The target was a DUF3024 domain-containing protein from Enterobacterales, possibly one domain of a longer chain. Its binding site combined strand and helix residues with a short proline-containing loop and the phenylalanine-rich C-terminal tail.

Target sequence: MIFTDLELQDIKRCMDLFLSKRRPAENLRHENDLSYRITGHDIDIFELHASDEGKKPKMVEQPSIKVTYVEDTKQWTLYWMRPNAEWHLYQDDAVPSFSIAMRIVDRDEFGCFFG

Starting nanobody (VHH): QVQLQESGGGLVQPGGSLRLSCAASGFTVSSYRMYWVRQAPEKGLEWVSVILRKGGFAYYADSVKGRFTVSRDNAKNTLYLQMNSLKPEDAAQYYCAKNKGELGGLYSLVRGQGTQVTVSS

The two are predicted to dock like this:
């Protein structure tokens, strides 16, 4: 376990708030949705969309946002997925908390994450 | 309804230039990330460029970087792609696009019928 239970609780609370503002209406989620995954020190935020490329309808993940805790500095770095399928650093300056990173994502000042 | 109409394609020689236009209706182009994508015969859709909602910020595929410039004219609700130093590998049907929903992503794109760019000597 990389994060403590208290750290995970704080991350999940931030993500619940983020998703409450961004997920489509429940009746549309079968076509498009938004979710996240915690892996090690990474919080990966991704879109889900319906696809039939595999002969069966299924929801496919599209990576969008990565927020990474850097233990050496105890700060968070923020990445966005460019259309060429590469992660790119969103800004040079790391931030001191996950909630600050998520406020930056919510503001989306440059249109890198949504729209 | 959302509609996109590409124009400005044609036949050019290698090294030549073209300017593509994308007239949009049913939405405001400045409110969305806007994309240029292209498709050559028997190939999948290839991303070319994106312009972010805030003007001036744009990103390009490595194969076109330095040669292509995306821009938009908000008063005309129109997106442009200036293509310089064209190469035979740039020959393709070019489309402008936006996502279909409120969430981002290339999998759910609305695009026009496209405009053909042909590069031959």
């Amino acid at each position: 376990m990389i994060f403590t239970d208290l750290e995970l609780q704080d991350i999940k609370r931030c993500m619940d708030l983020f998703l409450s503002k961004r997920r489509p209406a429940e009746n549309l989620r079968h076509e498009n949705d938004l979710s996240y995954r915690i892996t090690g020190h990474d919080i990966d935020i991704f879109e889900l969309h319906a696809s039939d490329e595999g002969k069966k309808p299924k929801m496919v993940e599209q990576p969008s946002i990565k927020v990474t805790y850097v233990e050496d500095t105890k700060q968070w770095t923020l990445y966005w997925m460019r259309p060429n399928a590469e992660w790119h650093l969103y800004q040079d300056d790391a931030v001191p908390s996950f909630s600050i990173a998520m406020r930056i994502v919510d503001r989306d000042e440059f249109g890198c994450f949504f729209g | 309804q959302v509609q996109l109409q590409e124009s400005g394609g044609g036949l050019v020689q290698p090294g030549g230039s073209l300017r593509l236009s994308c007239a949009a209706s049913g939405f405001t182009v400045s409110s969305y990330r806007m994309y240029w994508v292209r498709q050559a015969p028997e190939k999948g859709l290839e991303w070319v460029s994106v312009i972010l909602r805030k003007g001036g910020f744009a990103y390009y595929a490595d194969s076109v970087k330095g040669r292509f410039t995306v821009s938009r004219d908000n008063a005309k609700n129109t997106l442009y792609l200036q293509m310089n130093s064209l190469k035979p590998e740039d020959a393709a049907q070019y489309y402008c696009a936006k996502n279909k929903g409120e969430l981002g992503g290339l999998y759910s794109l609305v695009r026009g019928q496209g405009t053909q760019v042909t590069v031959s000597s």

All structures and outcomes were computed by structure prediction, and binding was never measured. Numbering is sequential along each chain. Initially, binder Arg33 (CDR1) and Arg53 (CDR2) hydrogen-bonded to the tail's backbone, framework Trp47 lay against target Pro83 and Asn84, and CDR3 reached target Leu34, His49, Gln62 and Pro83. Each trial mutated the best binder so far, the incumbent, and was compared with it.

In trial 1, R33N/G105S, the modelled interface deteriorated. Binder Arg33 had hydrogen-bonded to the backbone of target Cys112, which the shorter asparagine may not reach, whereas Gly105 in CDR3 had no stable contact. The variant could not be placed reliably, and neither mutation could be singled out.

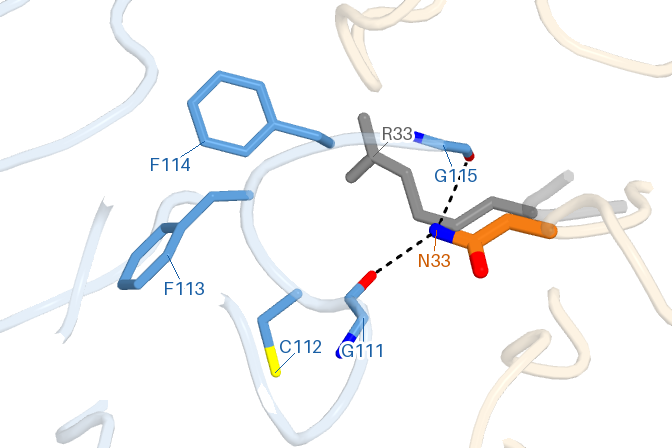
R33N beside target Gly111 to Gly115, with the old side chain gray, the new one orange and target residues blue. Each close-up shows one of several predicted models, with close polar atoms joined by dashes; some don't hold up in repeat predictions, and the text doesn't count them.

Trial 2, Y107L, improved the modelled interface and became the incumbent. Leucine kept this CDR3 position's packing against target His49 and Gln62, and neighbouring binder Ser108 gained contact with His49. The smaller side chain may have let the loop settle closer to the strands.

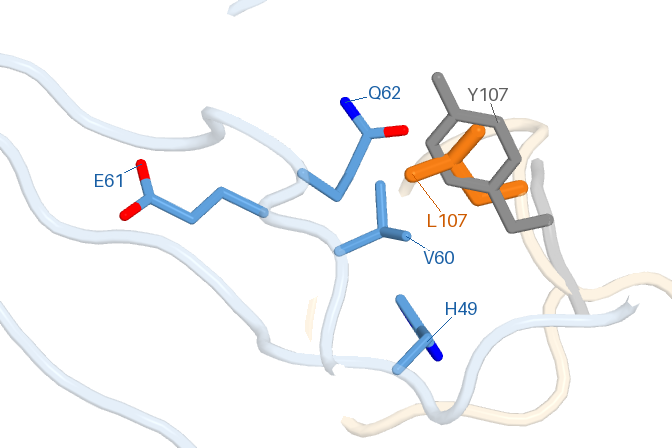
Y107L with target His49, Val60, Glu61 and Gln62.

With Y32E/L106I in trial 3, the modelled interface deteriorated sharply. Binder Tyr32 (CDR1) had rested on target Gly115, and binder Leu106 (CDR3) on target Pro83. No reliable pose emerged, so repulsion between glutamate and the target's terminal carboxylate, or a poor fit of β-branched isoleucine, remained conjecture.

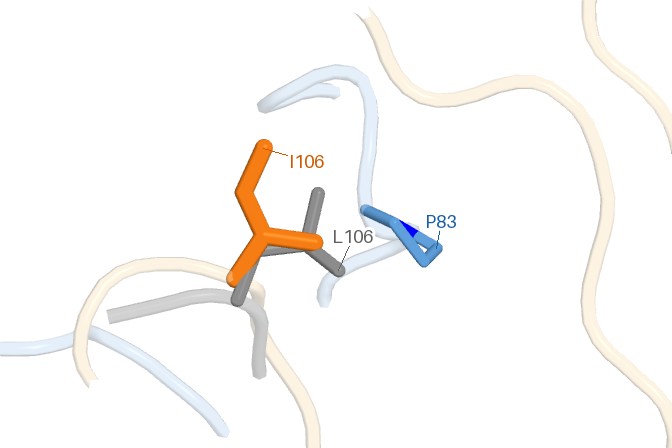
L106I beside target Pro83.

The modelled interface also deteriorated in trial 4, Y32R/N99I. Binder Arg32 kept the contact with target Gly115, and Ile99 in CDR3 packed there too, where asparagine had only grazed target Glu47 and Gly115. However, binder Arg53 and Lys54 lost their packing on target Gly111 and Phe110, respectively, suggesting a shift along the tail.

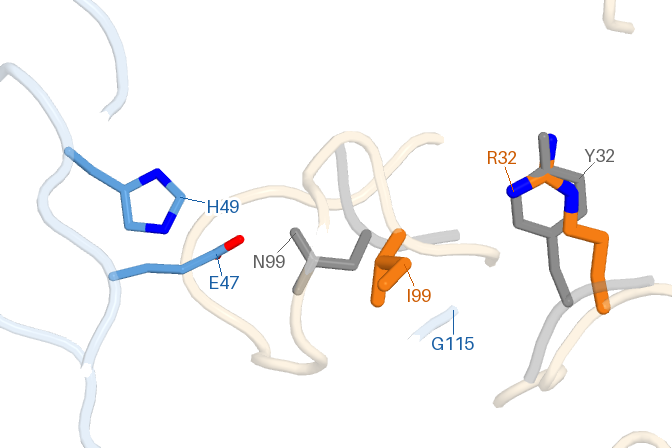
Y32R/N99I with target Glu47, His49 and Gly115.

Trial 5 introduced F57L/L103I, and the modelled interface deteriorated. Binder Leu57 (CDR2) met target Phe110 more fully than phenylalanine had, and Ile103 (CDR3) added target Phe113 to leucine's contacts. Losses elsewhere may have outweighed these gains: binder Gly104 lost its backbone hydrogen bond to target Phe113, while binder Glu102 and Leu107 left target Leu34 and His49, respectively.

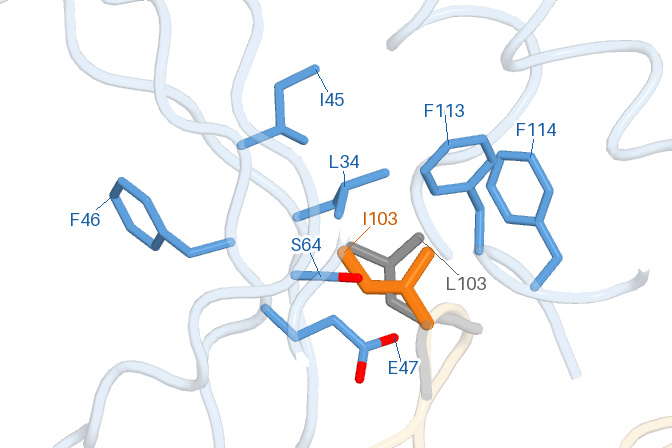
L103I among target residues including Leu34, Glu47, Ser64, Phe113 and Phe114.

L52I/L103A, in trial 6, caused a large deterioration of the modelled interface. Binder Leu103 had packed among target Leu34, Glu47, Ser64 and Phe114, whereas Leu52 in CDR2 only brushed the tail and target Trp80. Alanine would probably leave a gap, but the variant's placement was uncertain and the mutations were not separated.

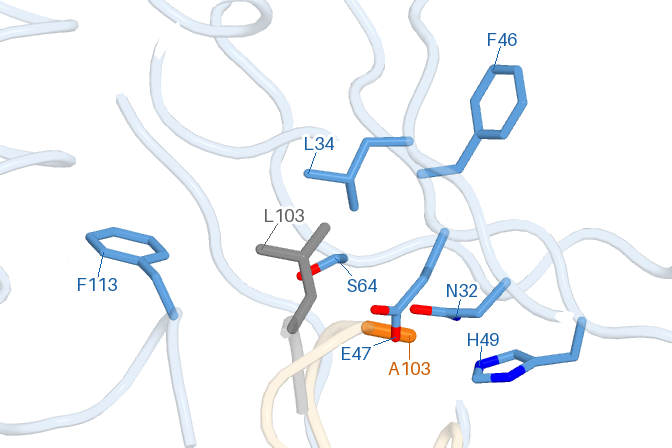
L103A laid onto the incumbent's pose, near target Leu34, Glu47, Ser64 and Phe113.

In trial 7, Y59D/L107G, the modelled interface deteriorated markedly. Binder position 59 (CDR2) traded aromatic packing on target Trp80 and Arg82 for a salt bridge to Arg82. Binder position 107 traded packing on target His49 and Gln62 for a backbone hydrogen bond to Gln62. The polar links apparently could not replace the lost packing.

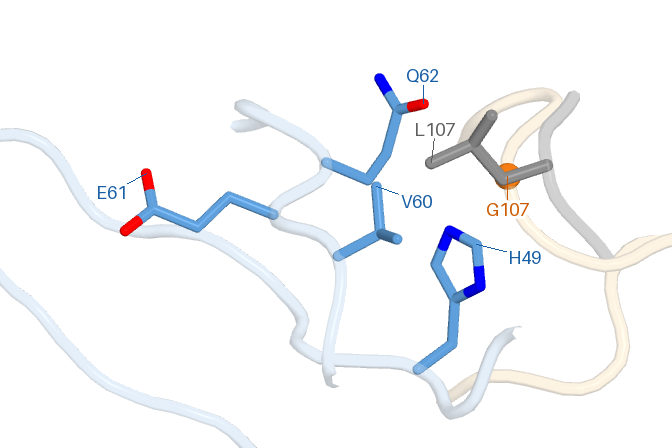
L107G with target His49, Val60, Glu61 and Gln62.

The modelled interface improved with Y32N/G101Y in trial 8, and both mutations were carried forward. In CDR3, Gly101 had scarcely reached the target, whereas Tyr101 packed against target Asn32 and His49. The binder's own Asn32 kept only marginal contact with target Gly115, and binder Glu102 lost several contacts, but binder Arg33 gained a hydrogen bond to the backbone of target Gly111. The added ring was a plausible, though unisolated, source of the gain.

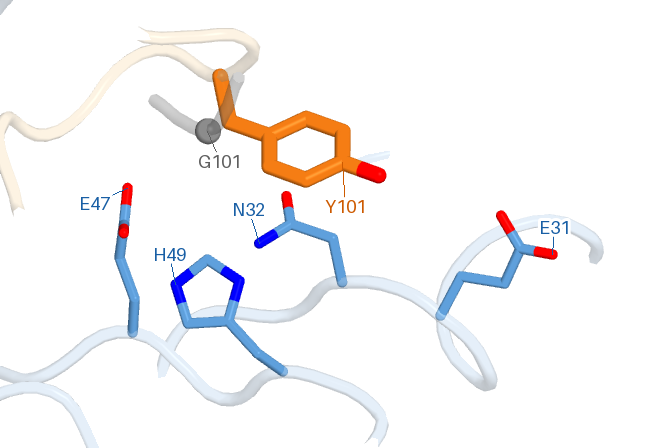
G101Y with target Glu31, Asn32, Glu47 and His49.

Trial 9, Y101G/G104N, made the modelled interface deteriorate. Removing the tyrosine removed its packing on target Asn32 and His49. Asn104 in CDR3 kept glycine's backbone bond to target Phe113 and added bonds to target Ser64 and Met81, while binder Arg53 lost its bond to target Phe114.

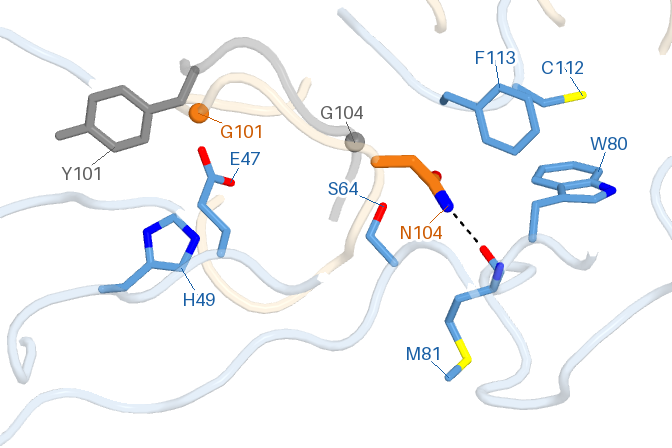
Y101G/G104N near target Glu47, His49, Ser64, Met81 and Phe113.

With E102I/G104N in trial 10, the modelled interface deteriorated severely. In CDR3, Ile102 replaced a salt bridge to target Arg22 with packing on target Pro24 and Phe114, and binder Asn104 again added hydrogen bonds. Losing the charge pair may have mattered, but the contacts did not explain so large a decline.

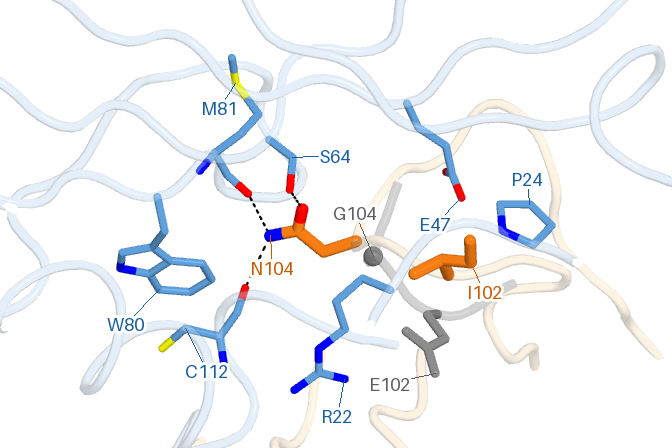
E102I/G104N near target Arg22, Pro24, Glu47, Ser64 and Met81.

Trial 11, R33D/L52G, also brought a steep deterioration of the modelled interface, leaving no dependable pose. Binder Arg33 had bonded to the backbones of target Gly111 and Cys112, and binder Leu52 had packed on target Trp80 and Cys112. Aspartate cannot donate arginine's hydrogen bonds and glycine has no side chain to pack, so either could have contributed.

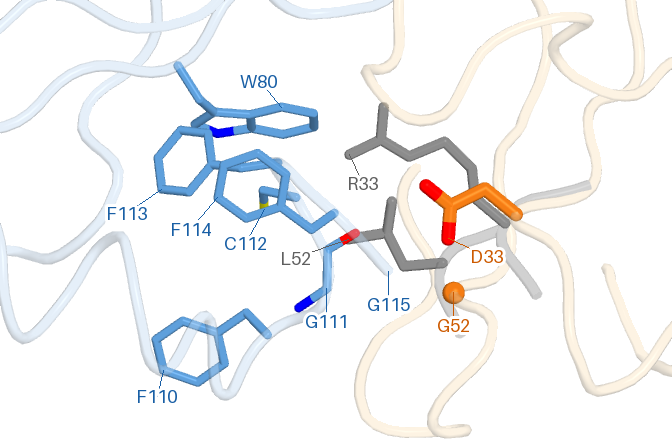
R33D/L52G with target Trp80 and Phe110 to Gly115.

Trial 12 tested G104N alone, and the modelled interface deteriorated greatly. Glycine's backbone-to-backbone bond with target Phe113 gave way to other hydrogen bonds with target Glu47, Phe113 and Gly115. Binder Arg53 lost its salt bridge to target Asp108, and binder Tyr59 and Tyr101 lost target Arg82 and His49, respectively. A side chain here may disturb the wider fit despite bonding locally.

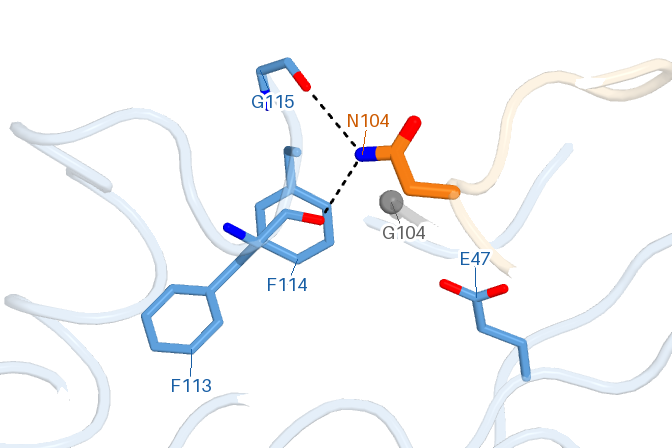
G104N with target Glu47, Phe113, Phe114 and Gly115.

G105H, in trial 13, was enough to make the modelled interface deteriorate sharply. Binder Gly105 had only skimmed target Gln62, and the variant could not be positioned with confidence. Contacts offered no explanation, although the loop may need glycine's small size or flexibility.

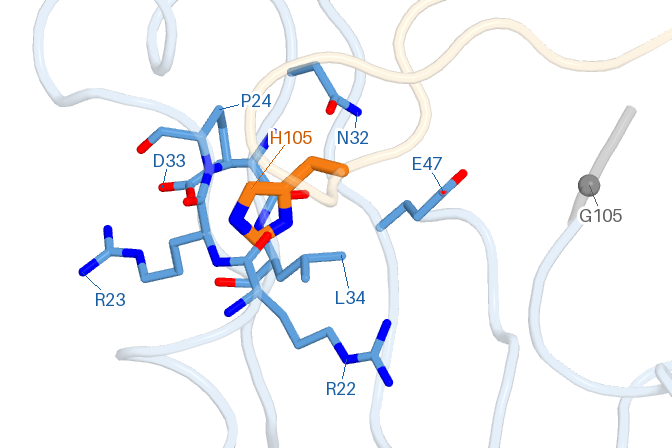
G105H laid onto the incumbent's pose, near target Arg22 to Pro24, Asn32 to Leu34 and Glu47.

In trial 14, R33S/G105E, the modelled interface again deteriorated heavily, with no trustworthy pose. Serine was probably too short to reproduce arginine's bonds to target Gly111 and Cys112, while glutamate added bulk and charge where histidine alone had been poorly tolerated.

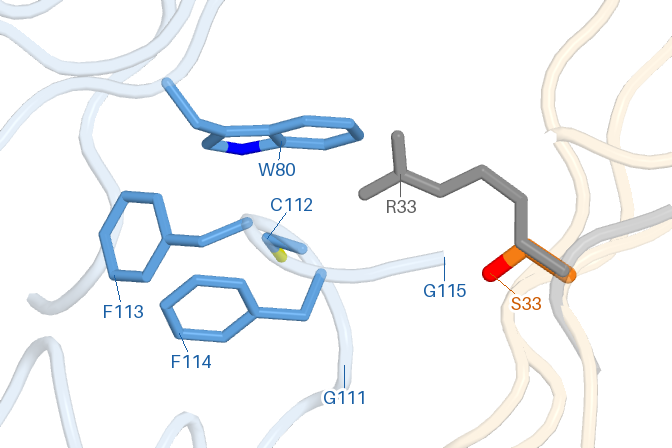
R33S with target Trp80 and Gly111 to Gly115.

Trial 15, V50M/L103R, improved the modelled interface and replaced the incumbent. In CDR2, the longer Met50 kept valine's contact with target Pro83 and also reached target Trp80. Binder Arg103 retained packing on target Glu47 and Phe114 but not Leu34 or Ser64, and the backbone bond of binder Gly104 moved from target Phe113 to Glu47. Arginine may suit that acidic neighbour, although no salt bridge appeared and neither mutation was tested alone.

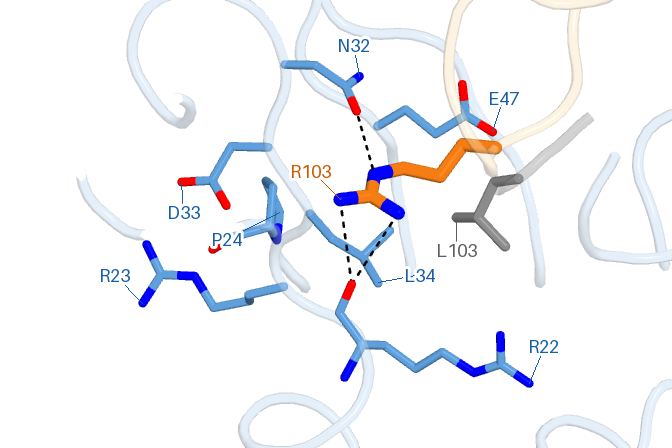
L103R with target Arg22 to Pro24, Asn32 to Leu34 and Glu47.

The modelled interface deteriorated steeply with R53H/Y101D in trial 16. Binder Arg53 had formed a salt bridge and a hydrogen bond with target Asp108, and binder Tyr101 had lain against target Asn32. No reliable pose was obtained, but the shorter, mostly neutral histidine and the small, acidic aspartate seemed unlikely to fill those roles.

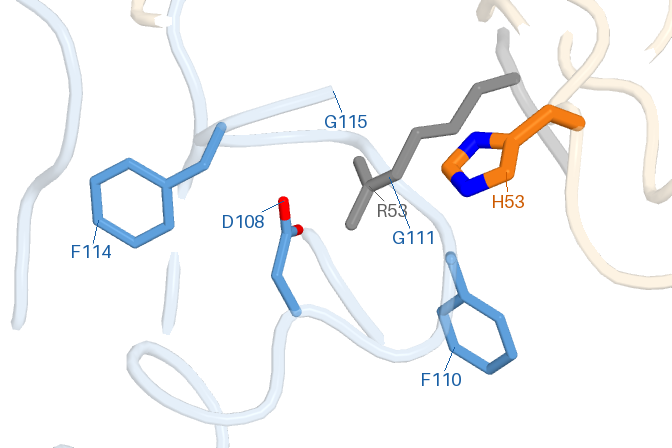
R53H with target Asp108, Phe110, Gly111, Phe114 and Gly115.

In trial 17, E102I alone caused the modelled interface to deteriorate. Binder Glu102 had been in light contact with target Arg22, Phe114 and Gly115, whereas isoleucine packed only on Phe114. A negative charge near target Arg22 may be worth more than the added hydrophobic contact.

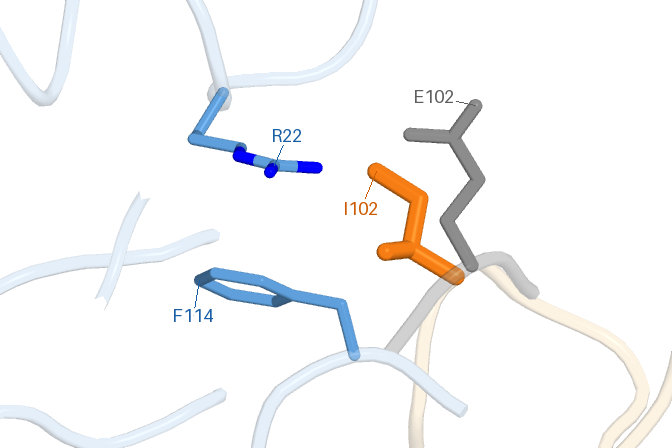
E102I with target Arg22 and Phe114.

Trial 18 applied Y101G/G104N to the newer incumbent, and the modelled interface deteriorated. Binder Asn104 preserved the backbone bond to target Glu47, but position 101 lost target Asn32. Binder Leu107 also left target Gln62, and binder Ser108 lost its hydrogen bond to target His49, suggesting a loosened CDR3.

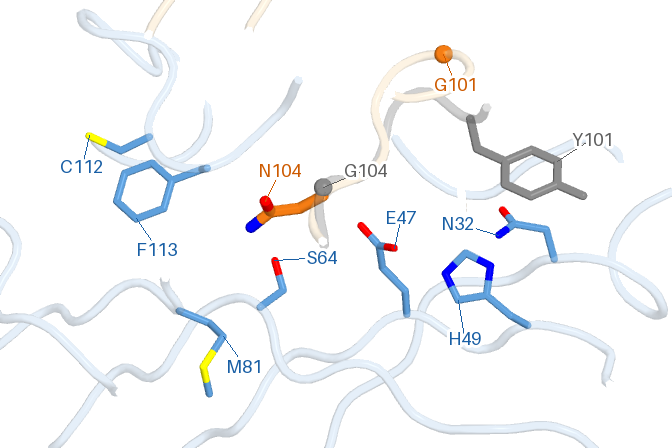
Y101G/G104N near target Asn32, Glu47, His49, Ser64 and Phe113.

The best design overall came from trial 15 and carried Y32N/V50M/G101Y/L103R/Y107L. Its modelled interface was greatly improved over the start and was predicted with moderate confidence.

Final sequence: QVQLQESGGGLVQPGGSLRLSCAASGFTVSSNRMYWVRQAPEKGLEWVSMILRKGGFAYYADSVKGRFTVSRDNAKNTLYLQMNSLKPEDAAQYYCAKNKYERGGLLSLVRGQGTQVTVSS

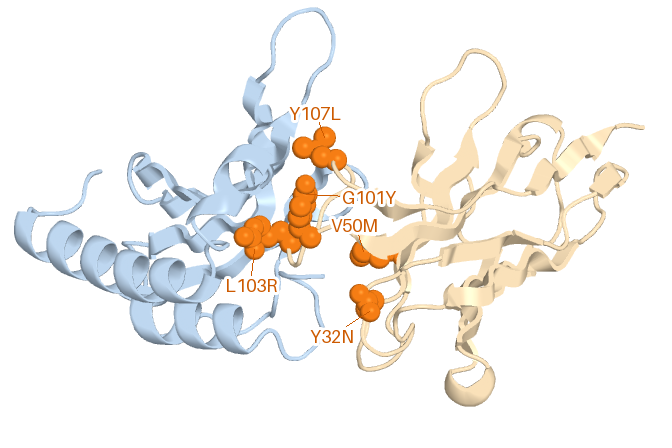
The final complex, with the target pale blue, the binder pale orange and side chains differing from the start as orange spheres.

The predictions favored a binder that held the target's tail with two arginines, Arg33 bonding to the backbone of target Gly111 and Cys112 and Arg53 pairing with target Asp108, supported by packing from binder Leu52, Lys54 and Phe57. Large hydrophobic or aromatic side chains at binder positions 47, 50 and 59 covered the target patch from Trp80 to Asn84. In CDR3, the preferred combination placed Tyr101 on target Asn32, Glu102 near target Arg22, Arg103 against target Glu47 and Phe114, and Leu107 across target His49, Val60 and Gln62. The predictions argued against replacing binder Gly104 or Gly105 or making position 102 hydrophobic and, from paired mutations only, against shortening the side chains at 33, 52, 53, 59 and 101 or cutting 103 and 107 down to alanine or glycine. They did not favor extra hydrogen bonds gained at the expense of existing packing.